Researcher: The target is a DUF86 domain-containing protein from a Chloroflexota bacterium.

Target sequence: MRPRANKYLRDILDATLLISQFADGKSFAEYESDVLLRSAVERQLTILCEAMAQLSVHDQSLAARITDYDAVIGMRIVLVHRYADLDDRRVWSTITLSLPTLIREVTELLEQG

Starting minibinder sequence: MTERERRRDIRNLIAYYALEIRIDTALARATARTRGGEPSGQREIARLLRLIAGFRRKIRYLRSL

A model of the two together, with the target as the first chain:
């Protein structure tokens, strides 16, 4: 049983599901033009990436079972410290292409622990 | 902060930029297959190649630290 790691996994999953909900039924053009939607997605991405960083500090080998976990942690640095490098098209591509895998993997890890 | 934390941040940033290169490479290949003969597809491929080159320069810099 791993209660602290499961907290971080839950935080990742909750943020991921919210981003999926926010983006559902939207096009990139709608995302690009909607400052409220972009702000909401970026906030949840920041939460998701921070929770991944915390999981990695707590249990690196568990975090490493998540596809591209280290890239997600790296994205945190861009979101918080290099905001000028943040590109809306790239954020959109990341959330539309990568979130289904993340949801599946984190859900499986929570079921196993 | 600490040297260990700094090296971890550099490694994770490299991982982030590497993922972006993988995504842009896949998009460029898909565009070439579907719109490679059209001017709009050619412009998109050129844009993606410029982004990839920029990310490679960022990785090179981070590796020099």
């Amino acid at each position: 049983m791993r209660p602290r790691a499961n907290k971080y996994l839950r935080d990742i999953l909750d943020a991921t599901l919210l981003i999926s909900q926010f983006a559902d039924g939207k096009s990139f053009a709608e995302y690009e033009s909607d400052v409220l939607l972009r702000s909401a997605v970026e906030r949840q991405l920041t939460i998701l990436c921070e929770a991944m960083a915390q999981l990695s500090v707590h249990d690196q080998s568990l975090a490493a079972r998540i596809t591209d976990y280290d890239a997600v942690i790296g994205m945190r640095i861009v979101l918080v410290h290099r905001y000028a490098d943040l590109d809306d098209r790239r954020v959109w591509s990341t959330i539309t292409l990568s979130l289904p895998t993340l949801i599946r993997e984190v859900t499986e890890l929570l079921e196993q622990g | 902060m600490t040297e260990r934390e700094r090296r971890r941040d550099i490694r994770n940033l490299i991982a982030y930029y590497a993922l972006e290169i993988r995504i842009d490479t896949a998009l460029a290949r898909a565009t070439a297959r579907t719109r490679g003969g059209e001017p709009s597809g050619q412009r998109e491929i050129a844009r993606l190649l410029r982004l990839i080159a920029g990310f490679r320069r960022k990785i090179r810099y981070l590796r020099s630290l």

Modeller: All structures and binding outcomes here are computed predictions, not measurements.

Researcher: What does p.Leu19Ile, in the binder's first helix, do?

Modeller: The mutant is predicted to bind far worse than the starting design. Leu19 rests against the target's Asp68 and Ala71, whereas with isoleucine the binder cannot be placed reliably, so there are no new contacts to compare. Isoleucine branches closer to the backbone, which may fit this spot poorly. Leucine stays.

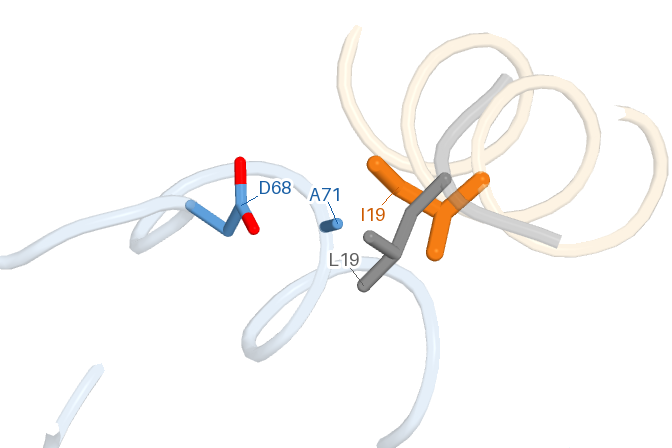
The p.Leu19Ile change near target Asp68 and Ala71, with the old side chain gray, the new one orange and target residues blue. Here and below, any dashes link polar atoms that lie close in one sampled model; a bond that most other predictions lack is treated as absent in the text.

Researcher: What about p.Ala15Gly, one turn earlier?

Modeller: Predicted binding is reduced, so alanine is kept. Its methyl group sits against target Asp70 and Ala71, which glycine only grazes. Contacts shift elsewhere too, including new polar links to target Asp85 and lost packing on target Asp68 and Arg89. Glycine probably costs both a snug fit and some helix stability.

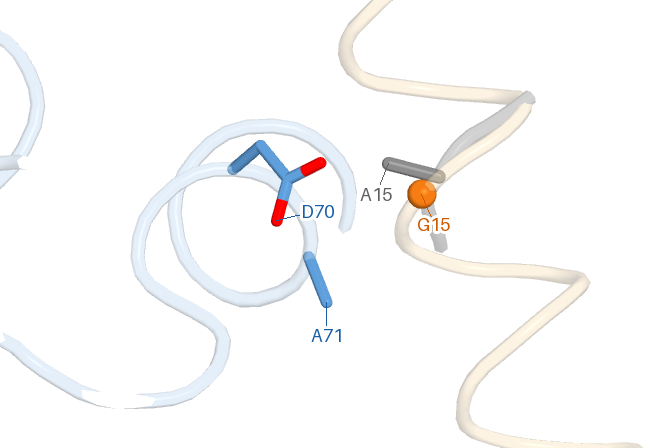
The p.Ala15Gly change beside target Asp70 and Ala71.

Researcher: And reversing a charge on the same helix with p.Arg22Asp?

Modeller: That is predicted to be deleterious. Arg22 forms a salt bridge with target Asp68, while aspartate finds no lasting partner. The likely cost is losing that pair and putting a negative charge near another. Arginine remains.

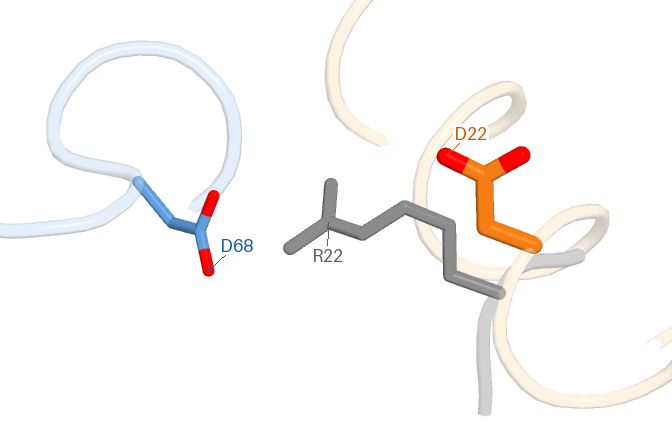
The p.Arg22Asp change with target Asp68.

Researcher: How does p.Tyr16Thr, also in the first helix, fare?

Modeller: Predicted binding is greatly reduced, and the change is dropped. Tyr16 lies across target Ala71, Gly74, Met75 and Val78, a largely nonpolar patch where glycine leaves room for a ring. Threonine hydrogen-bonds to the backbone of Ala71 and Met75 but no longer reaches Val78. Those bonds, and a new one from binder Tyr17 to target Asp85, apparently cannot replace the ring's broad coverage.

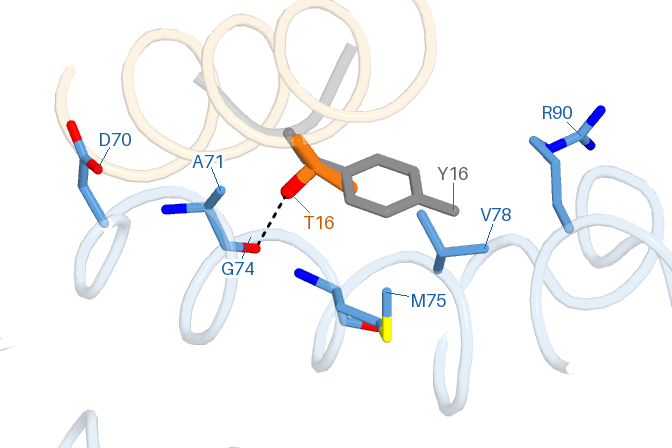
The p.Tyr16Thr change among target residues including Ala71, Gly74, Met75 and Val78.

Researcher: What happens with p.Asp24Asn and p.Thr34Glu together?

Modeller: This mutant is predicted to bind better and becomes the best design so far, so both changes carry forward. Neither of these first-helix positions holds a steady contact with the target before or after. The contacts therefore don't explain the gain, and neither change can be credited alone.

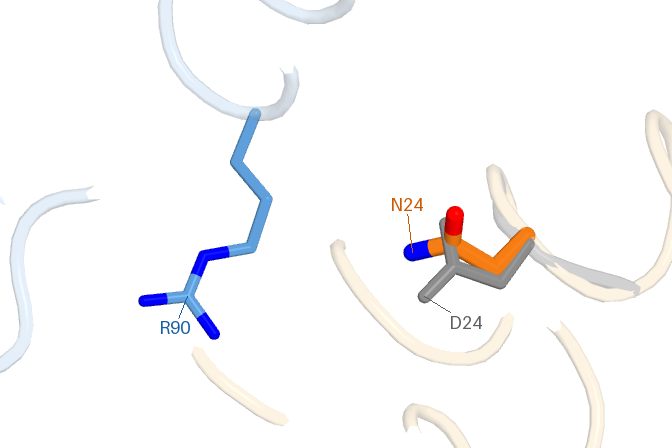
The p.Asp24Asn change with target Arg90.

Researcher: On that background, what does p.Tyr16Met do?

Modeller: It is predicted to bind worse, so tyrosine stays. Methionine touches the same target residues, Ala71, Gly74, Met75 and Val78, and binder Ile23 and Leu27 gain packing on target Ser93 and Leu97, respectively. A flexible chain may fill this patch less well than a flat, rigid ring, even when it reaches the same neighbours.

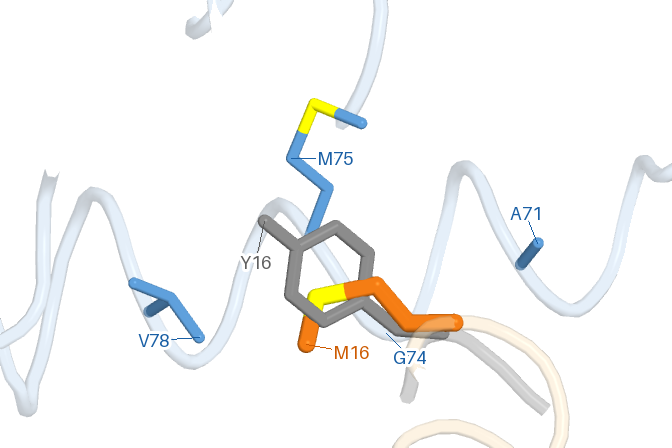
The p.Tyr16Met change against target Ala71, Gly74, Met75 and Val78.

Researcher: And p.Leu13Val, a turn back along the helix?

Modeller: Predicted binding is reduced. Both side chains meet target Ile77, and binder Tyr17 gains a contact with target Asp85, so no lost partner accounts for it. Valine is shorter and less comfortable in a helix, and either could matter. Leucine is retained.

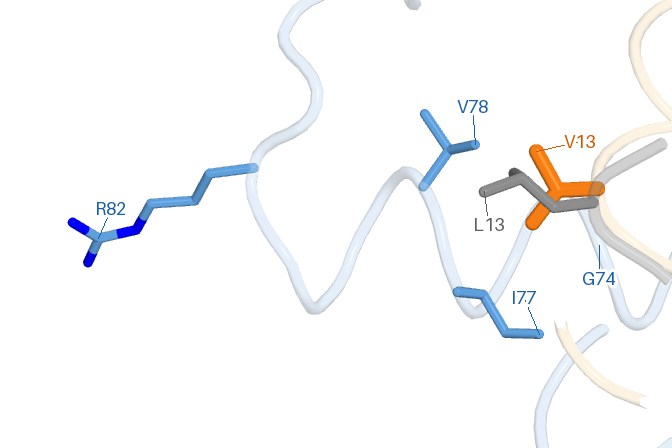
The p.Leu13Val change near target Gly74, Ile77, Val78 and Arg82.

Researcher: In the binder's second helix, what comes of p.Gly54Ser?

Modeller: The change is predicted to be neutral. Neither glycine nor serine engages the target consistently, so the added hydroxyl seems to have nothing to work with at the interface. The best design so far keeps glycine.

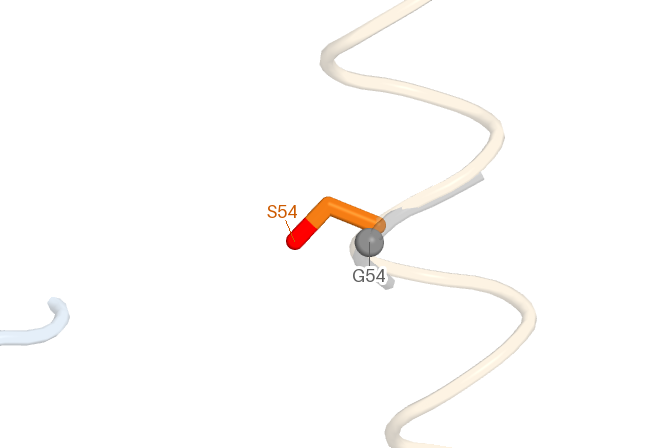
The p.Gly54Ser change, with no target residue close enough to be drawn.

Researcher: What about p.Tyr16Phe, which removes the ring's hydroxyl?

Modeller: Predicted binding is essentially unchanged. Phenylalanine keeps the contacts with target Ala71, Gly74, Met75 and Val78 and adds Leu86. Meanwhile, binder Glu20 trades packing on target Arg90 for a hydrogen bond to target Thr94. Set beside threonine and methionine, this suggests that the ring matters more than its hydroxyl. Tyrosine stays in place.

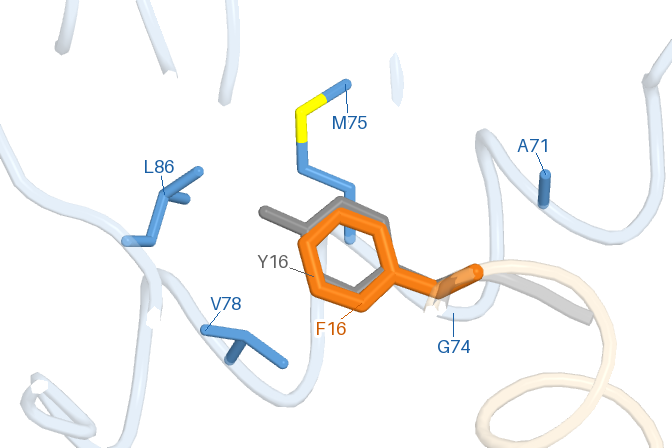
The p.Tyr16Phe change with target Ala71, Gly74, Met75, Val78 and Leu86.

Researcher: How does p.Leu27Ser, further along the first helix, compare?

Modeller: It is predicted to bind about as well as the best design so far, and is not adopted. Leu27 only brushes target Ser93, and serine makes no persistent contact. There seems to be little packing to lose here.

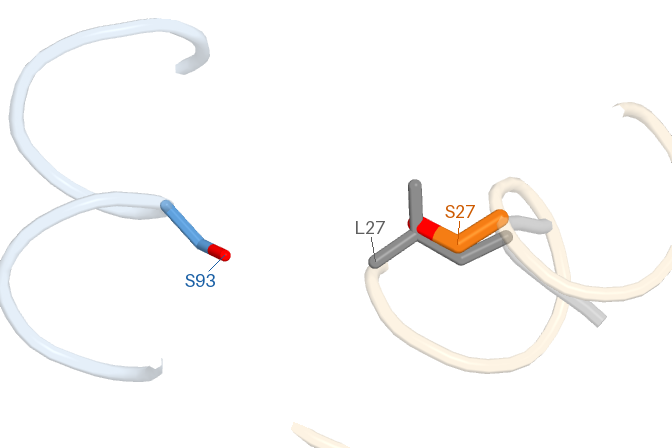
The p.Leu27Ser change beside target Ser93.

Researcher: What does p.Glu20Thr do, in the middle of that helix?

Modeller: It is predicted to be deleterious, so glutamate is kept. Both residues lie against target Arg90, which leaves the cause unclear from contacts alone. Threonine's short, branched side chain may reach polar partners less easily or suit the helix less well.

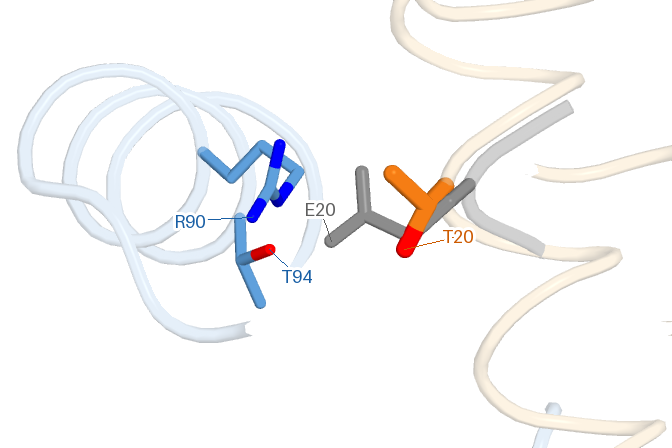
The p.Glu20Thr change near target Arg90 and Thr94.

Researcher: And p.Tyr16Met combined with p.Leu19Arg?

Modeller: Predicted binding is sharply reduced, and neither is kept. Tyr16 and Leu19 together cover target Asp68, Ala71, Gly74, Met75 and Val78, but the mutant has no dependable bound arrangement. Methionine alone is already unfavorable in the predictions. Arginine may add to the damage by replacing nonpolar packing with a long, charged group, despite the acidic Asp68 nearby.

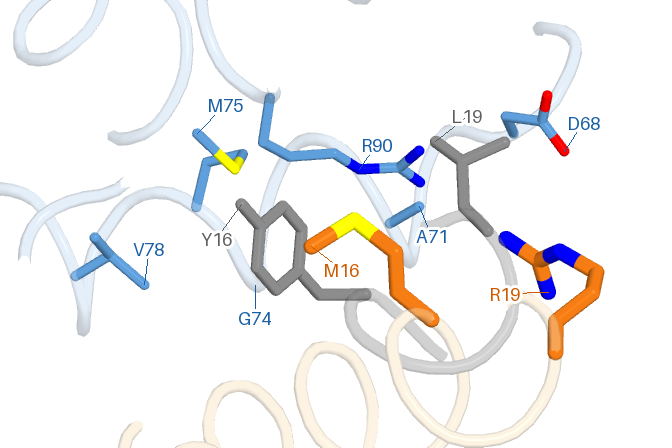
The p.Tyr16Met and p.Leu19Arg changes with target Asp68, Ala71, Gly74, Met75, Val78 and Arg90.

Researcher: What of p.Asn12Arg with p.Glu20Met, both in the first helix?

Modeller: The pair is predicted to bind far worse and is set aside. Arg12 keeps asparagine's contact with target Ile73 and adds a hydrogen bond to target Ser56. Met20 lies against target Arg90 as glutamate does, but lacks a strongly polar tip. Extra bulk and charge at position 12 or lost polarity at position 20 could be responsible; this mutant cannot separate them.

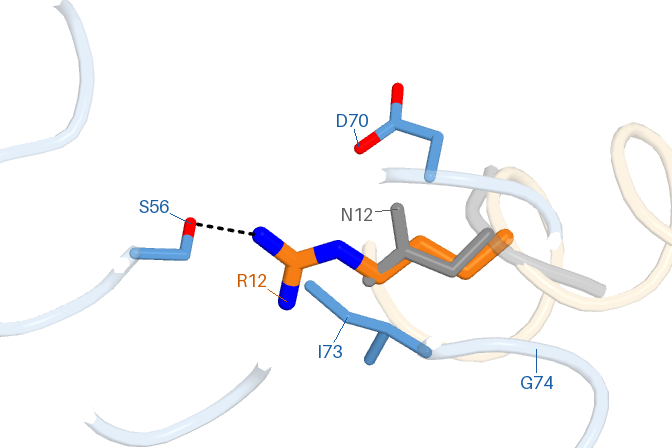
The p.Asn12Arg change among target Ser56, Asp70, Ile73 and Gly74.

Researcher: How about p.Glu20Gln?

Modeller: Predicted binding is improved, making this the best design so far. Where glutamate leans on target Arg90, glutamine hydrogen-bonds to target Thr94, and binder Ile23 gains packing on target Ser93. Glutamine keeps glutamate's length, and its amide can donate as well as accept hydrogen bonds. A preference for a long side chain with a polar tip would also fit the threonine and methionine mutants.

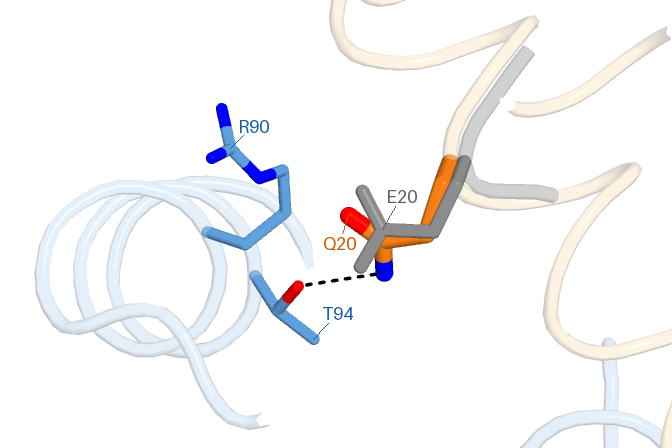
The p.Glu20Gln change near target Arg90 and Thr94.

Researcher: With Gln20 in place, what do p.Leu13Phe and p.Ile23Val do together?

Modeller: They are predicted to be strongly deleterious, and both are discarded. Phe13 still meets target Ile77. Ile23 touches target Ser93, Thr94 and Leu97, and the smaller valine loses Thr94. Binder Tyr16 also loses target Ala71, and binder Arg47 stops packing against target Arg89. More bulk at one point on the helix and less at another may disturb how it sits, though neither change is isolated.

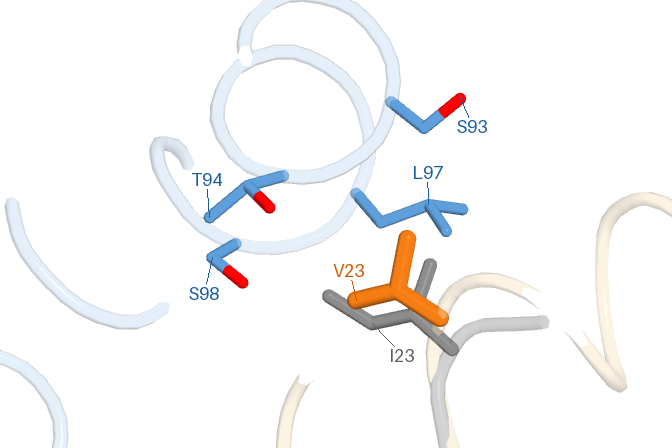
The p.Ile23Val change with target Ser93, Thr94, Leu97 and Ser98.

Researcher: What about a tryptophan in each helix, p.Tyr16Trp and p.Arg47Trp?

Modeller: This mutant is predicted to bind worse and is not carried forward. Trp16 covers tyrosine's patch and also reaches target Leu86. Arg47 rests on target Arg89, close to the positive charges of both Arg89 and Arg90, while Trp47 lies against Arg90. Removing that like-charge pairing might be expected to help, so the contacts offer no clear explanation. Either large ring could fit awkwardly.

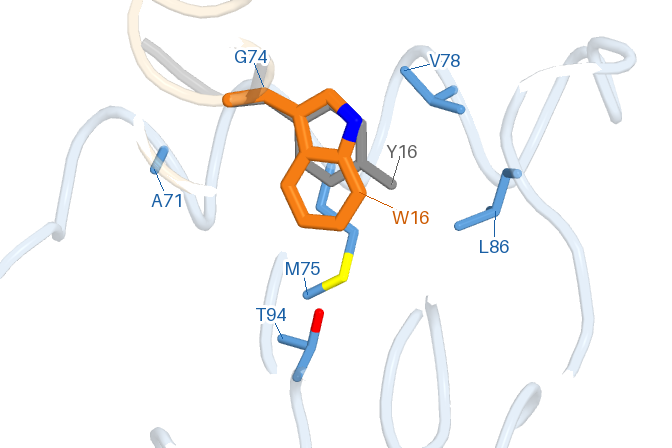
The p.Tyr16Trp change among target Ala71, Gly74, Met75, Val78, Leu86 and Thr94.

Researcher: And p.Leu51Glu, in the second helix?

Modeller: It is predicted to be beneficial and joins the best design so far. Leucine hardly reaches target Arg90, whereas glutamate forms a salt bridge with it. Binder Gln20 also gains a hydrogen bond to Arg90, although binder Tyr16 loses its contact with target Ala71. The gain plausibly comes from giving this positive region of the target an opposite charge.

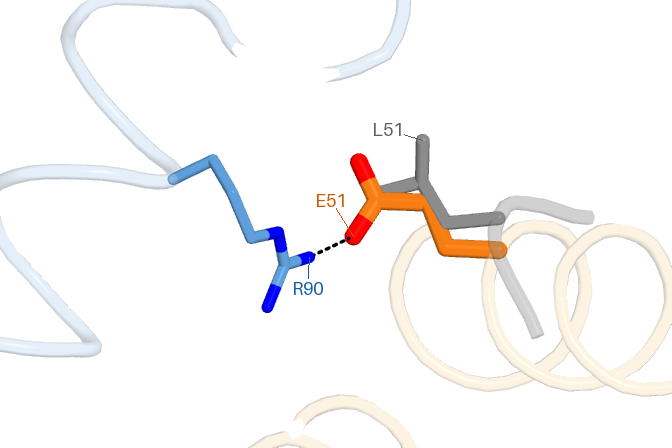
The p.Leu51Glu change beside target Arg90.

Researcher: Which design is best overall?

Modeller: The one carrying p.Glu20Gln, p.Asp24Asn, p.Thr34Glu and p.Leu51Glu. It is predicted to bind far better than the starting design, with a confidently modelled interface.

Final sequence: MTERERRRDIRNLIAYYALQIRINTALARATARERGGEPSGQREIARLLREIAGFRRKIRYLRSL

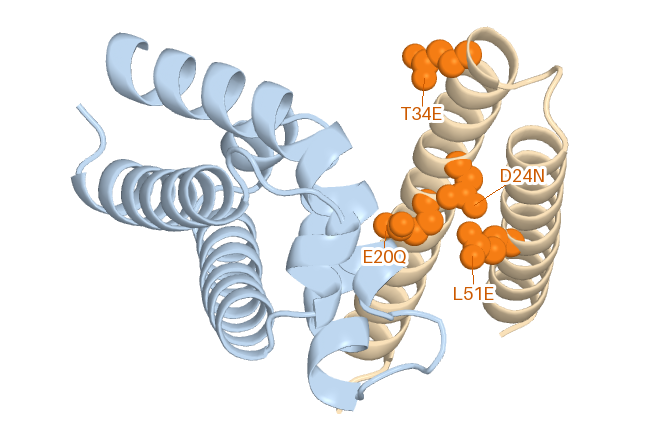
The whole final complex, with the target pale blue, the binder pale orange and side chains that differ from the start as orange spheres.

Researcher: What does this target want from a binder?

Modeller: The predictions favor a closely fitting nonpolar face on the binder's first helix. That means a tyrosine or phenylalanine ring at position 16 over target Gly74, Met75 and Val78, with Leu13 on target Ile77, Ala15 against target Asp70 and Ala71, and Leu19 on target Ala71. Binder Ile23 extends that face to target Ser93, Thr94 and Leu97, though its own contribution is not isolated.

Around that face, they favor matched polar partners: Arg22 for target Asp68, Glu51 for target Arg90, and Gln20 hydrogen-bonding to target Arg90 and Thr94. In the final design, binder Asn24 also hydrogen-bonds to target Arg90, and binder Tyr17 to target Asp85. Binder positions 27 and 54 tolerate serine.

The predictions argue against losing the ring at binder position 16, glycine at 15, an acidic residue at 22, and side chains that branch near the backbone at 13, 19 or 20. They also give no reason to add contacts for their own sake, since several mutants gain partners and are still predicted to bind worse.